Client: One aspartate stands out in a loop of my target, a bacterial SAM-dependent methyltransferase. How does the starting minibinder meet it?

The target is: MALPPQQIKACCADAYSRDIVALLLGDSFHPGGATLTRRLADQLGLRSTGDPRRVADIAAGPGASARLLASDYGVAVDGVDISEINVKRAQAAVAQTGLTERVRFHLGDAESVPLPDDTFDALVCECAFCTFPDKNAAAQQFARILRPGGLAGITDVLS

The starting binder is: MRYIIYILTKERDDEGGDFWWFVPASVTDDLDDEFEEFNRVDGQRVSPEDLAEVLEEIKEEALEELEQ

Backbone model:
Amino acid sequence: MALPPQQIKACCADAYSRDIVALLLGDSFHPGGATLTRRLADQLGLRSTGDPRRVADIAAGPGASARLLASDYGVAVDGVDISEINVKRAQAAVAQTGLTERVRFHLGDAESVPLPDDTFDALVCECAFCTFPDKNAAAQQFARILRPGGLAGITDVLS
Amino acid sequence: MRYIIYILTKERDDEGGDFWWFVPASVTDDLDDEFEEFNRVDGQRVSPEDLAEVLEEIKEEALEELEQ
């Protein structure tokens, strides 16, 4: 029997509690915030100088990381989130910042990602992998959508 | 608050099967500039169905080292 989503999220609840408040205030990131996102992006080598690299942002939430990656690293981002509320908020925030040509959001979960095969140069999954009920299905989806040689960056909270 | 960063490459074998090739994990403390690399699986191929277990093992090892 698969664990229910609430029970899985409870194992990460302490790590996300402070950032949940920041999400409600509208200028929010996952745990670690923009600093962690920049460290991940730097380790992935995402800074584009020509045609933009394509990045998938899995469990994108309200889209703060996606917007940061597009604006600061010059990439094109497709974000995926299971929450319809988050997707709508993310789309609105992109419209407000003039990034609609670079950043898009899709409703979906990590276990059945609504993105095409062999397409993305990189994938990010920030502070969310521990919450997925079927992590093996998610890992297969991540491999599927990345082009061969593409990079995945996964962050998680230790303590 | 401490965080772990995993970097992985998707590769494809000669028969068209996908697999993960690990790059060292790194750990940060409160997002200061200090990182520690965890190279346990560096240079190792990981099948897609094993990824979650490998990530959890690396995380557990990082926690043990930080508590020592």
């Amino acid at each position: 029997m698969a664990l229910p989503p609430q029970q899985i999220k409870a194992c990460c609840a302490d790590a996300y509690s402070r950032d949940i408040v920041a999400l409600l205030l509208g200028d929010s990131f996952h745990p670690g915030g923009a600093t962690l996102t920049r460290r991940l992006a730097d380790q992935l080598g995402l800074r584009s100088t020509g045609d933009p690299r394509r990045v998938a942002d899995i469990a994108a939430g309200p889209g703060a990381s996606a917007r940061l990656l597009a604006s600061d690293y010059g990439v094109a981002v497709d974000g995926v989130d299971i929450s319809e509320i988050n997707v709508k908020r993310a789309q609105a925030a992109v419209a407000q910042t003039g990034l609609t040509e670079r950043v898009r959001f899709h409703l979906g979960d990590a276990e059945s990602v609504p993105l095409p095969d062999d397409t993305f140069d990189a994938l990010v999954c920030e502070c969310a992998f521990c919450t997925f009920p079927d992590k093996n299905a998610a890992a297969q989806q991540f491999a599927r959508i990345l082009r061969p040689g593409g990079l995945a960056g996964i962050t998680d909270v230790l303590s | 608050m401490r965080y772990i960063i995993y970097i992985l490459t998707k590769e494809r074998d000669d028969e068209g099967g996908d697999f993960w090739w690990f790059v060292p994990a790194s750990v940060t403390d409160d997002l200061d500039d200090e990182f520690e690399e965890f190279n346990r699986v560096d240079g190792q191929r990981v099948s897609p169905e094993d990824l979650a277990e490998v990530l959890e093992e690396i995380k557990e090892e990082a926690l043990e080292e930080l508590e020592q």

Consultant: That is target D118, which forms salt bridges with binder K10 and R12. The binder's first strand pairs with the target strand running from G150 to L158, and its helix lies against target F129 and A139. Everything I say about structure and binding comes from computation, not measurement.

Client: How does L55M with L63F in the binder compare with the starting design?

Consultant: It probably matches it. In the helix, M55 keeps the contact with target F129 and also reaches I154, while F63 trades target L158 for S159. The extra reach brings no evident benefit, so the start remains the working design.

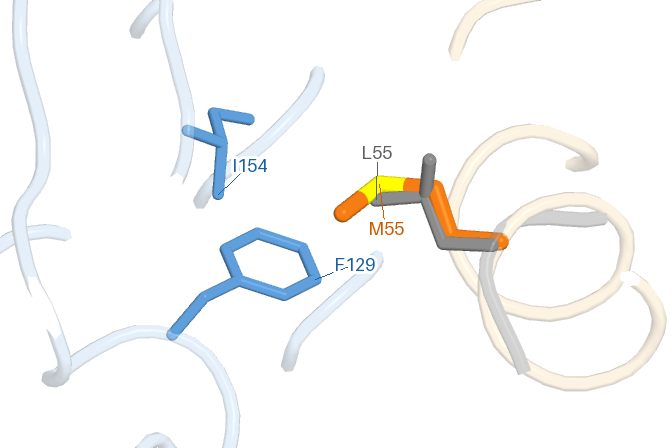
Binder L55M beside target F129 and I154, with the old side chain gray, the new one orange and target residues blue. In every panel, a dashed line is a polar contact in that particular model; a bond that most other predictions lack is treated as absent in the text.

Client: Do L8G and D33E make the binder less effective?

Consultant: No, it is predicted to be about equally effective. Glycine gives up the packing against target A152 and I154 but keeps the backbone hydrogen bond to A152, which may be what matters at this strand position. In a binder loop, E33 gains a backbone hydrogen bond to target R39.

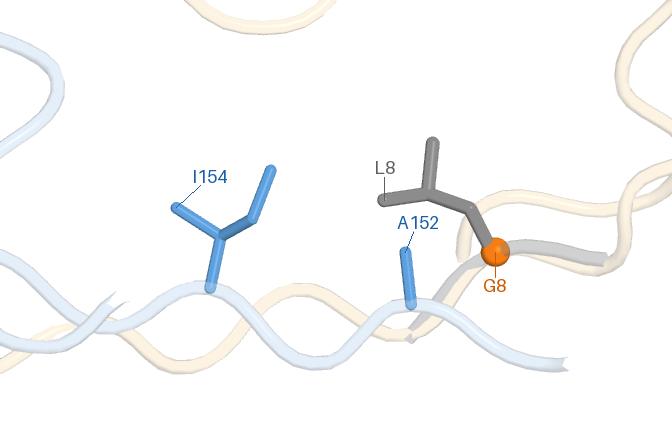
L8G with target A152 and I154.

Client: Is the variant with I4N, L31I and L51F an improvement?

Consultant: No, it is a predicted step backward. N4 adds a hydrogen bond to target D156, loop residue I31 loses target G32, and helix residue F51 adds target F129 and I154 to its contact with A139. The gains make the decline hard to explain, and no single substitution can be blamed.

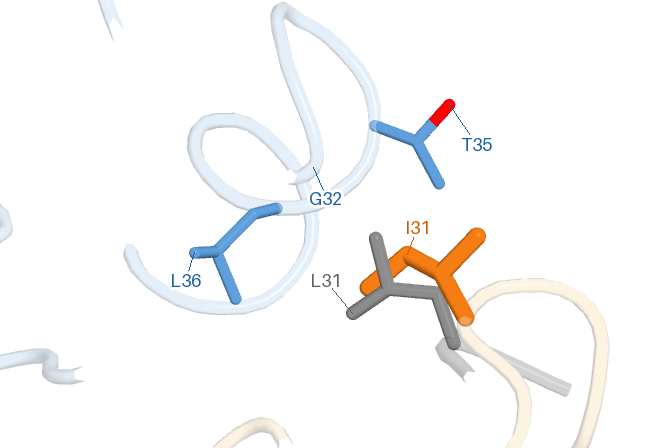
L31I with target G32, T35 and L36.

Client: Would I4L, L8Y and F35L disrupt binding?

Consultant: Yes, predicted binding is severely disrupted. L4 shifts its packing from target D156 to L158, Y8 no longer packs against target A152 or I154, and L35 still touches target R39. Both strand positions keep their backbone hydrogen bonds, so poor side-chain fit is a possible cause.

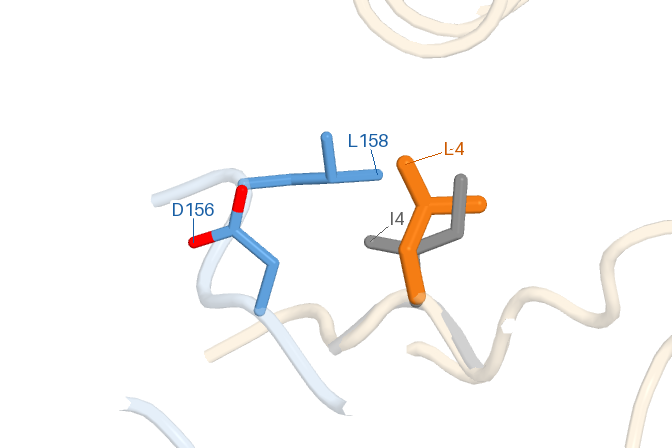
I4L with target D156 and L158.

Client: Do Y3F, L8W and P48S favour binding or disfavour it?

Consultant: They disfavour it in the prediction. F3 keeps its packing but lacks the hydroxyl that bonded to the backbone of target G32. S48, in the helix, adds target A139. W8 loses leucine's packing, as tyrosine does; since glycine is tolerated, I suspect bulk more than the missing contact.

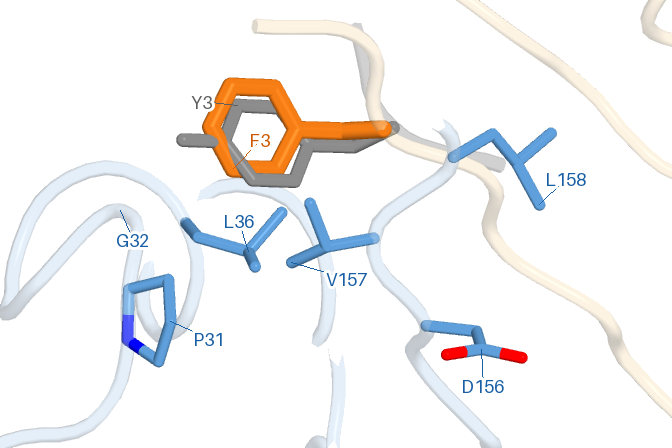
Y3F with target P31, G32, L36 and D156 to L158.

Client: Is the variant with W20F and L63E likely to gain or lose affinity?

Consultant: Likely to gain, by the prediction, and it becomes the working design. On the second strand, the smaller F20 keeps target F142 and A143 but releases L146 and A152. E63 still lies against target L158, and its carboxylate adds hydrogen bonds to S159, which binder R2 lets go. Either substitution could be responsible.

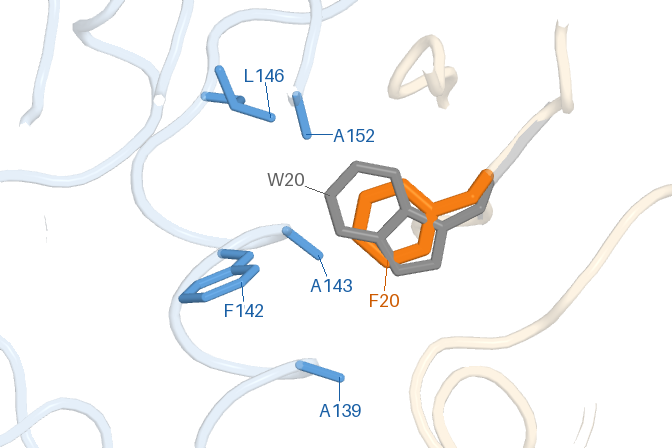
W20F with target A139, F142, A143, L146 and A152.

Client: How does V27A with K59A compare with that working design?

Consultant: It probably matches it. Binder V27 only grazes target L158, so alanine costs little. K59A removes a salt bridge to target D156 and hydrogen bonds to the backbone of target C11 and V157, which suggests these are dispensable. Neither substitution is kept.

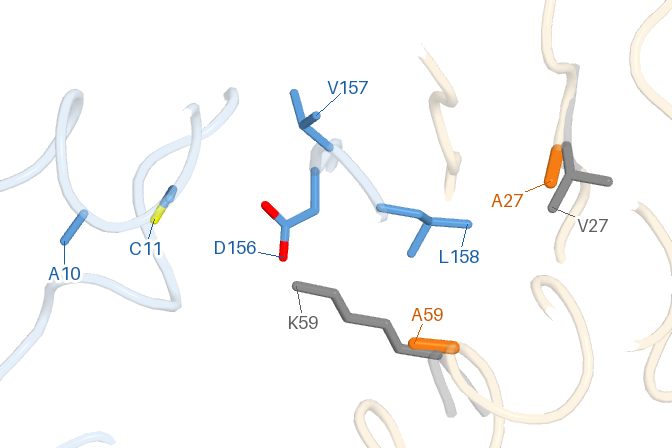
K59A and V27A with target A10, C11 and D156 to L158.

Client: Do Y3F, T9A and P24E make the binder less effective?

Consultant: No, it is predicted to be more effective, and all three join the working design. F3 packs on target P31, G32, L36 and V157, as tyrosine does. A9 gives up threonine's packing on target G149 and L151, and E24 just brushes target Q43. These contacts don't explain the gain. Replacing proline might relax the second strand, but that is a guess.

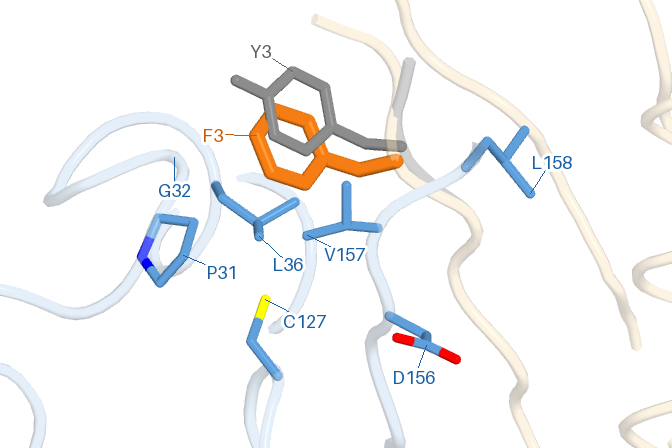
Y3F with target P31, G32, L36, C127 and D156 to L158.

Client: Is the variant with D18P and V23I an improvement?

Consultant: No, it is predicted to be on par. Proline removes a negative charge near target D118 and packs on target A143, which sounds helpful but does not earn it a place. Binder position 23 has no lasting target contact with either side chain.

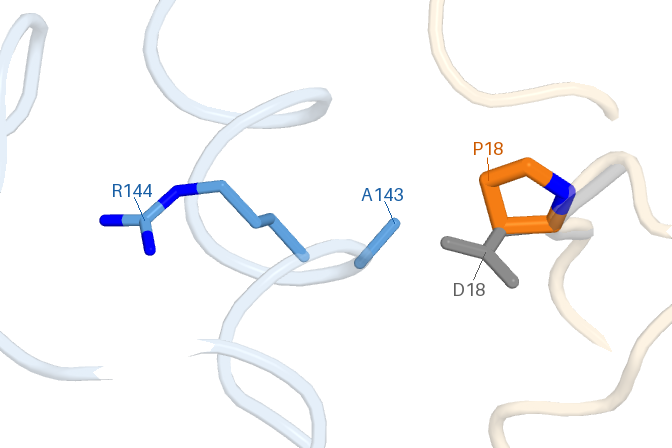
D18P with target A143 and R144.

Client: Would S26T and D29K disrupt binding?

Consultant: No, modelled binding looks undisturbed. Threonine retains a hydroxyl and keeps serine's hydrogen bond from the second strand to target Q43. The charge reversal at binder 29 falls in a loop that makes no stable contact there.

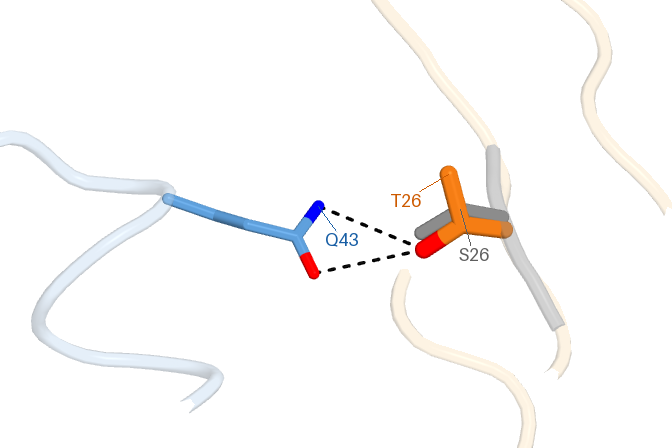
S26T with target Q43.

Client: Does S26T with E37P favour binding or disfavour it?

Consultant: Neither, the prediction suggests. T26 again bonds to target Q43, and binder loop position 37 stays off the target. Binder L31 and D33 lose their contacts around target G32, T35 and R39, so that loop's grip may be optional.

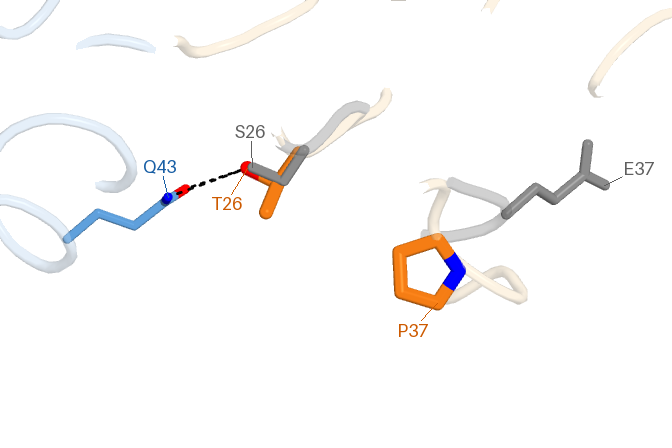
S26T and E37P with target Q43.

Client: Is the variant with R2K and F3Y likely to gain or lose affinity?

Consultant: Likely neither; predicted affinity holds. K2 keeps arginine's backbone pairing and packing with target L158. Y3 restores the hydrogen bond to target G32 without evident benefit, so the ring's packing seems to count for more than its hydroxyl.

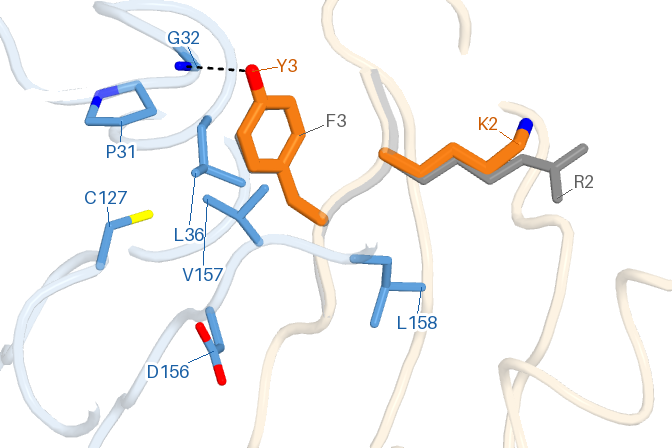
F3Y and R2K with target P31, G32, L36, C127 and D156 to L158.

Client: How does I4P with L8H compare with the working design?

Consultant: It probably underperforms it by a wide margin. P4 retains a backbone bond to target D156 and adds packing on V157, but proline has no amide hydrogen and generally suits paired strands poorly. H8 loses the packing on target A152, and binder E63 loses its bonds to target S159. Either substitution could do the damage.

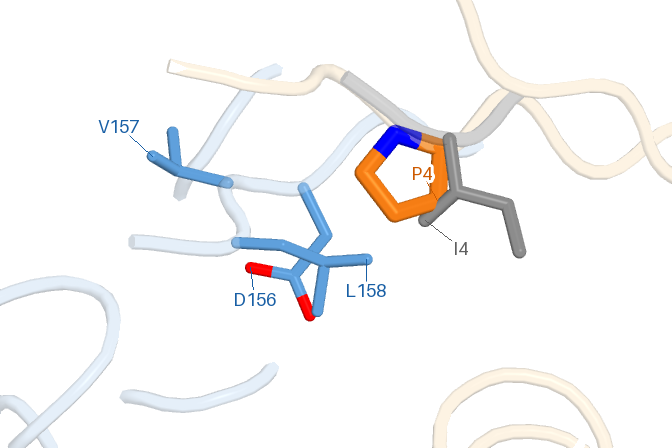
I4P with target D156, V157 and L158.

Client: Do S26T, R40G and E65L make the binder less effective?

Consultant: Yes, it is predicted to be less effective. T26 now only skims target Q43, and binder R12 loses its salt bridge to target D118. Binder positions 40 and 65 have no steady target contact before or after. As S26T is tolerated in other variants, I suspect an indirect effect, perhaps glycine loosening the third strand.

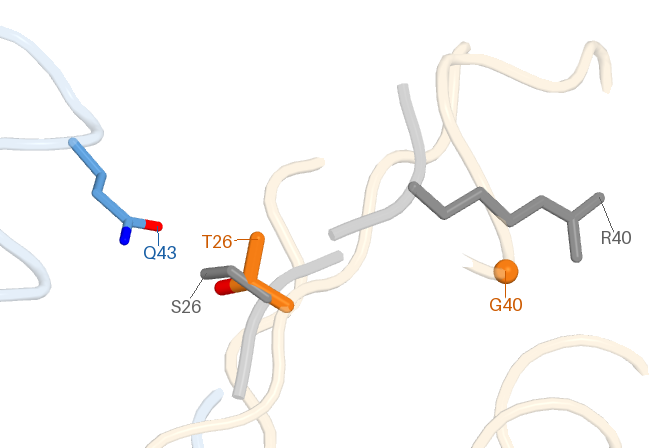
S26T and R40G with target Q43.

Client: Is the variant with L8F and E11L an improvement?

Consultant: No, it is a computed step backward. F8 keeps target A152 and adds I154, while binder 11 hardly touches target G149 either way. Binder R12 again loses target D118, and binder K10 stops packing on target R147. A ring at position 8 may displace this end of the strand, though E11L could contribute.

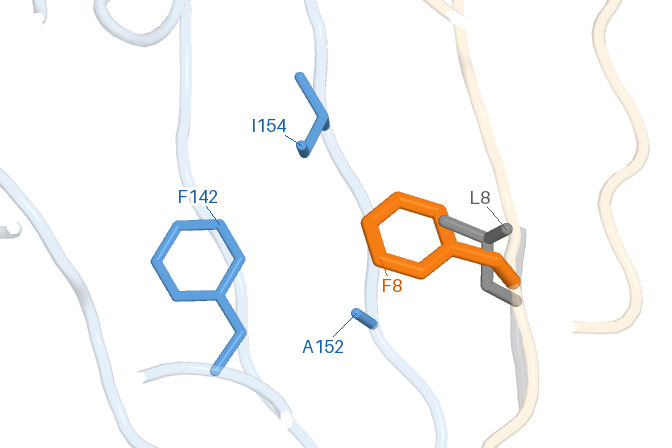
L8F with target F142, A152 and I154.

Client: Would E36L, D42E and E49S disrupt binding?

Consultant: No, binding looks undisturbed in the prediction. Binder positions 36 and 42 stay clear of the target, and helix position 49 only brushes target N136 as glutamate or serine. There is little interface here to change.

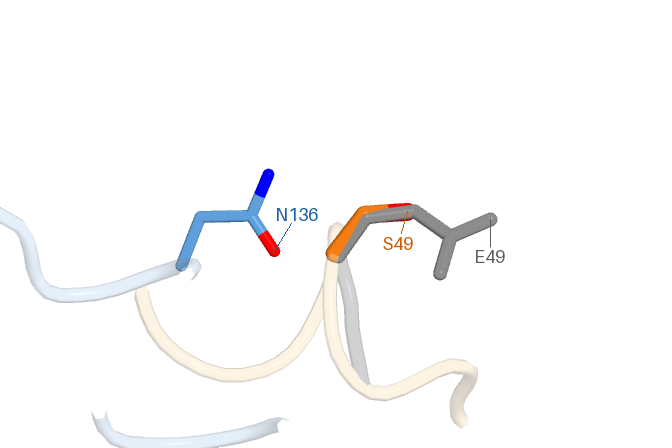
E49S with target N136.

Client: Do M1R, I5F and E63A favour binding or disfavour it?

Consultant: Neither, as modelled. R1 loses target V157, while F5 adds target L40 to isoleucine's contacts with L36, R39, Q43 and T155. A63 gives up the hydrogen bonds to target S159. Those may be inessential, or the larger F5 may offset their loss.

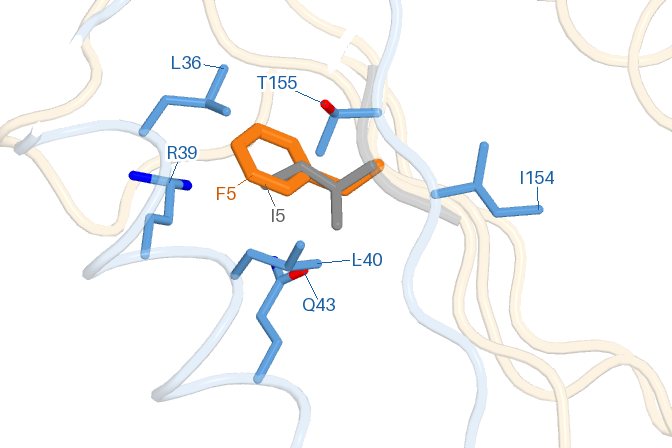
I5F with target L36, R39, L40, Q43, I154 and T155.

Client: Is the variant with M1Q and F3Y likely to gain or lose affinity?

Consultant: Likely neither; computed affinity stays about level. Q1 keeps target V157 and adds a hydrogen bond to the backbone of target L158, and Y3 bonds to target G32 again. Such exposed bonds may merely replace bonds to water.

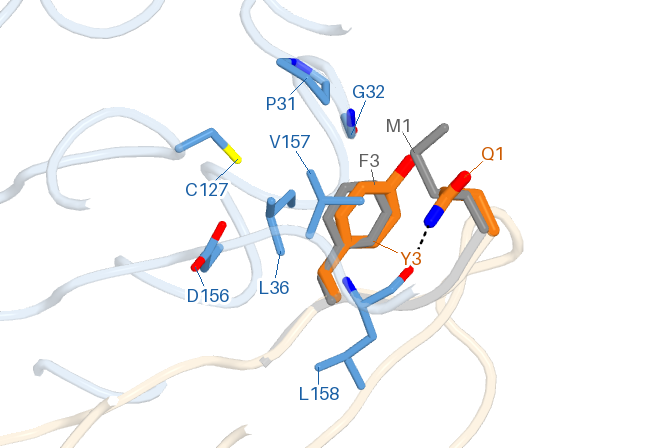
F3Y and M1Q with target P31, G32, L36, C127 and D156 to L158.

Client: Which design comes out best?

Consultant: The one carrying Y3F, T9A, W20F, P24E and L63E. It is predicted to bind better than the start, and its modelled interface is confident.

Its sequence is: MRFIIYILAKERDDEGGDFFWFVEASVTDDLDDEFEEFNRVDGQRVSPEDLAEVLEEIKEEAEEELEQ

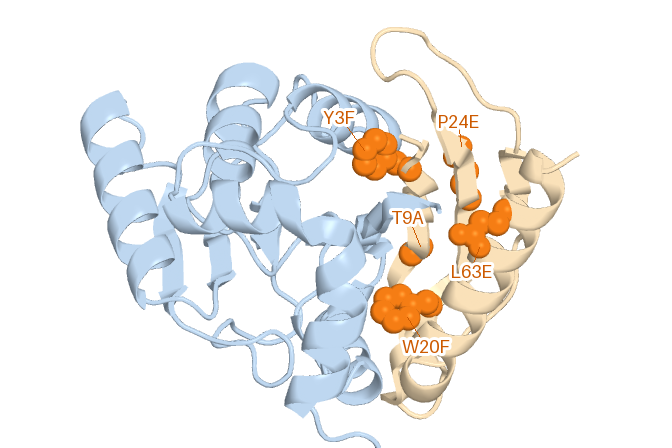
The final complex, target pale blue and binder pale orange, with side chains that differ from the start as orange spheres.

Client: So what does this target want from a binder?

Consultant: The predictions favour a strand whose positions 2, 4, 6, 8 and 10 pair with the target backbone from L158 back to G149. They favour an aromatic ring at binder 3 against target P31, L36 and V157, isoleucine at 4, and a hydrophobic side chain at 5 against target L36. Binder K10 and R12 supply positive charge for target D118, though neither is ever substituted.

Beyond that strand, the best design sets F20 against target F142 and A143, a small hydroxyl side chain at 26 beside target Q43, and hydrophobic helix residues at 51, 52 and 55 against target A139 and F129. Binder A9, F20, E24 and E63 are worth keeping, although each arrives with other substitutions and none has separate credit.

The predictions argue against rings at binder 8 and against replacing I4, especially together: every such variant fares worse, though always with other substitutions present. Extra hydrogen bonds at the rim offer no reliable predicted gain.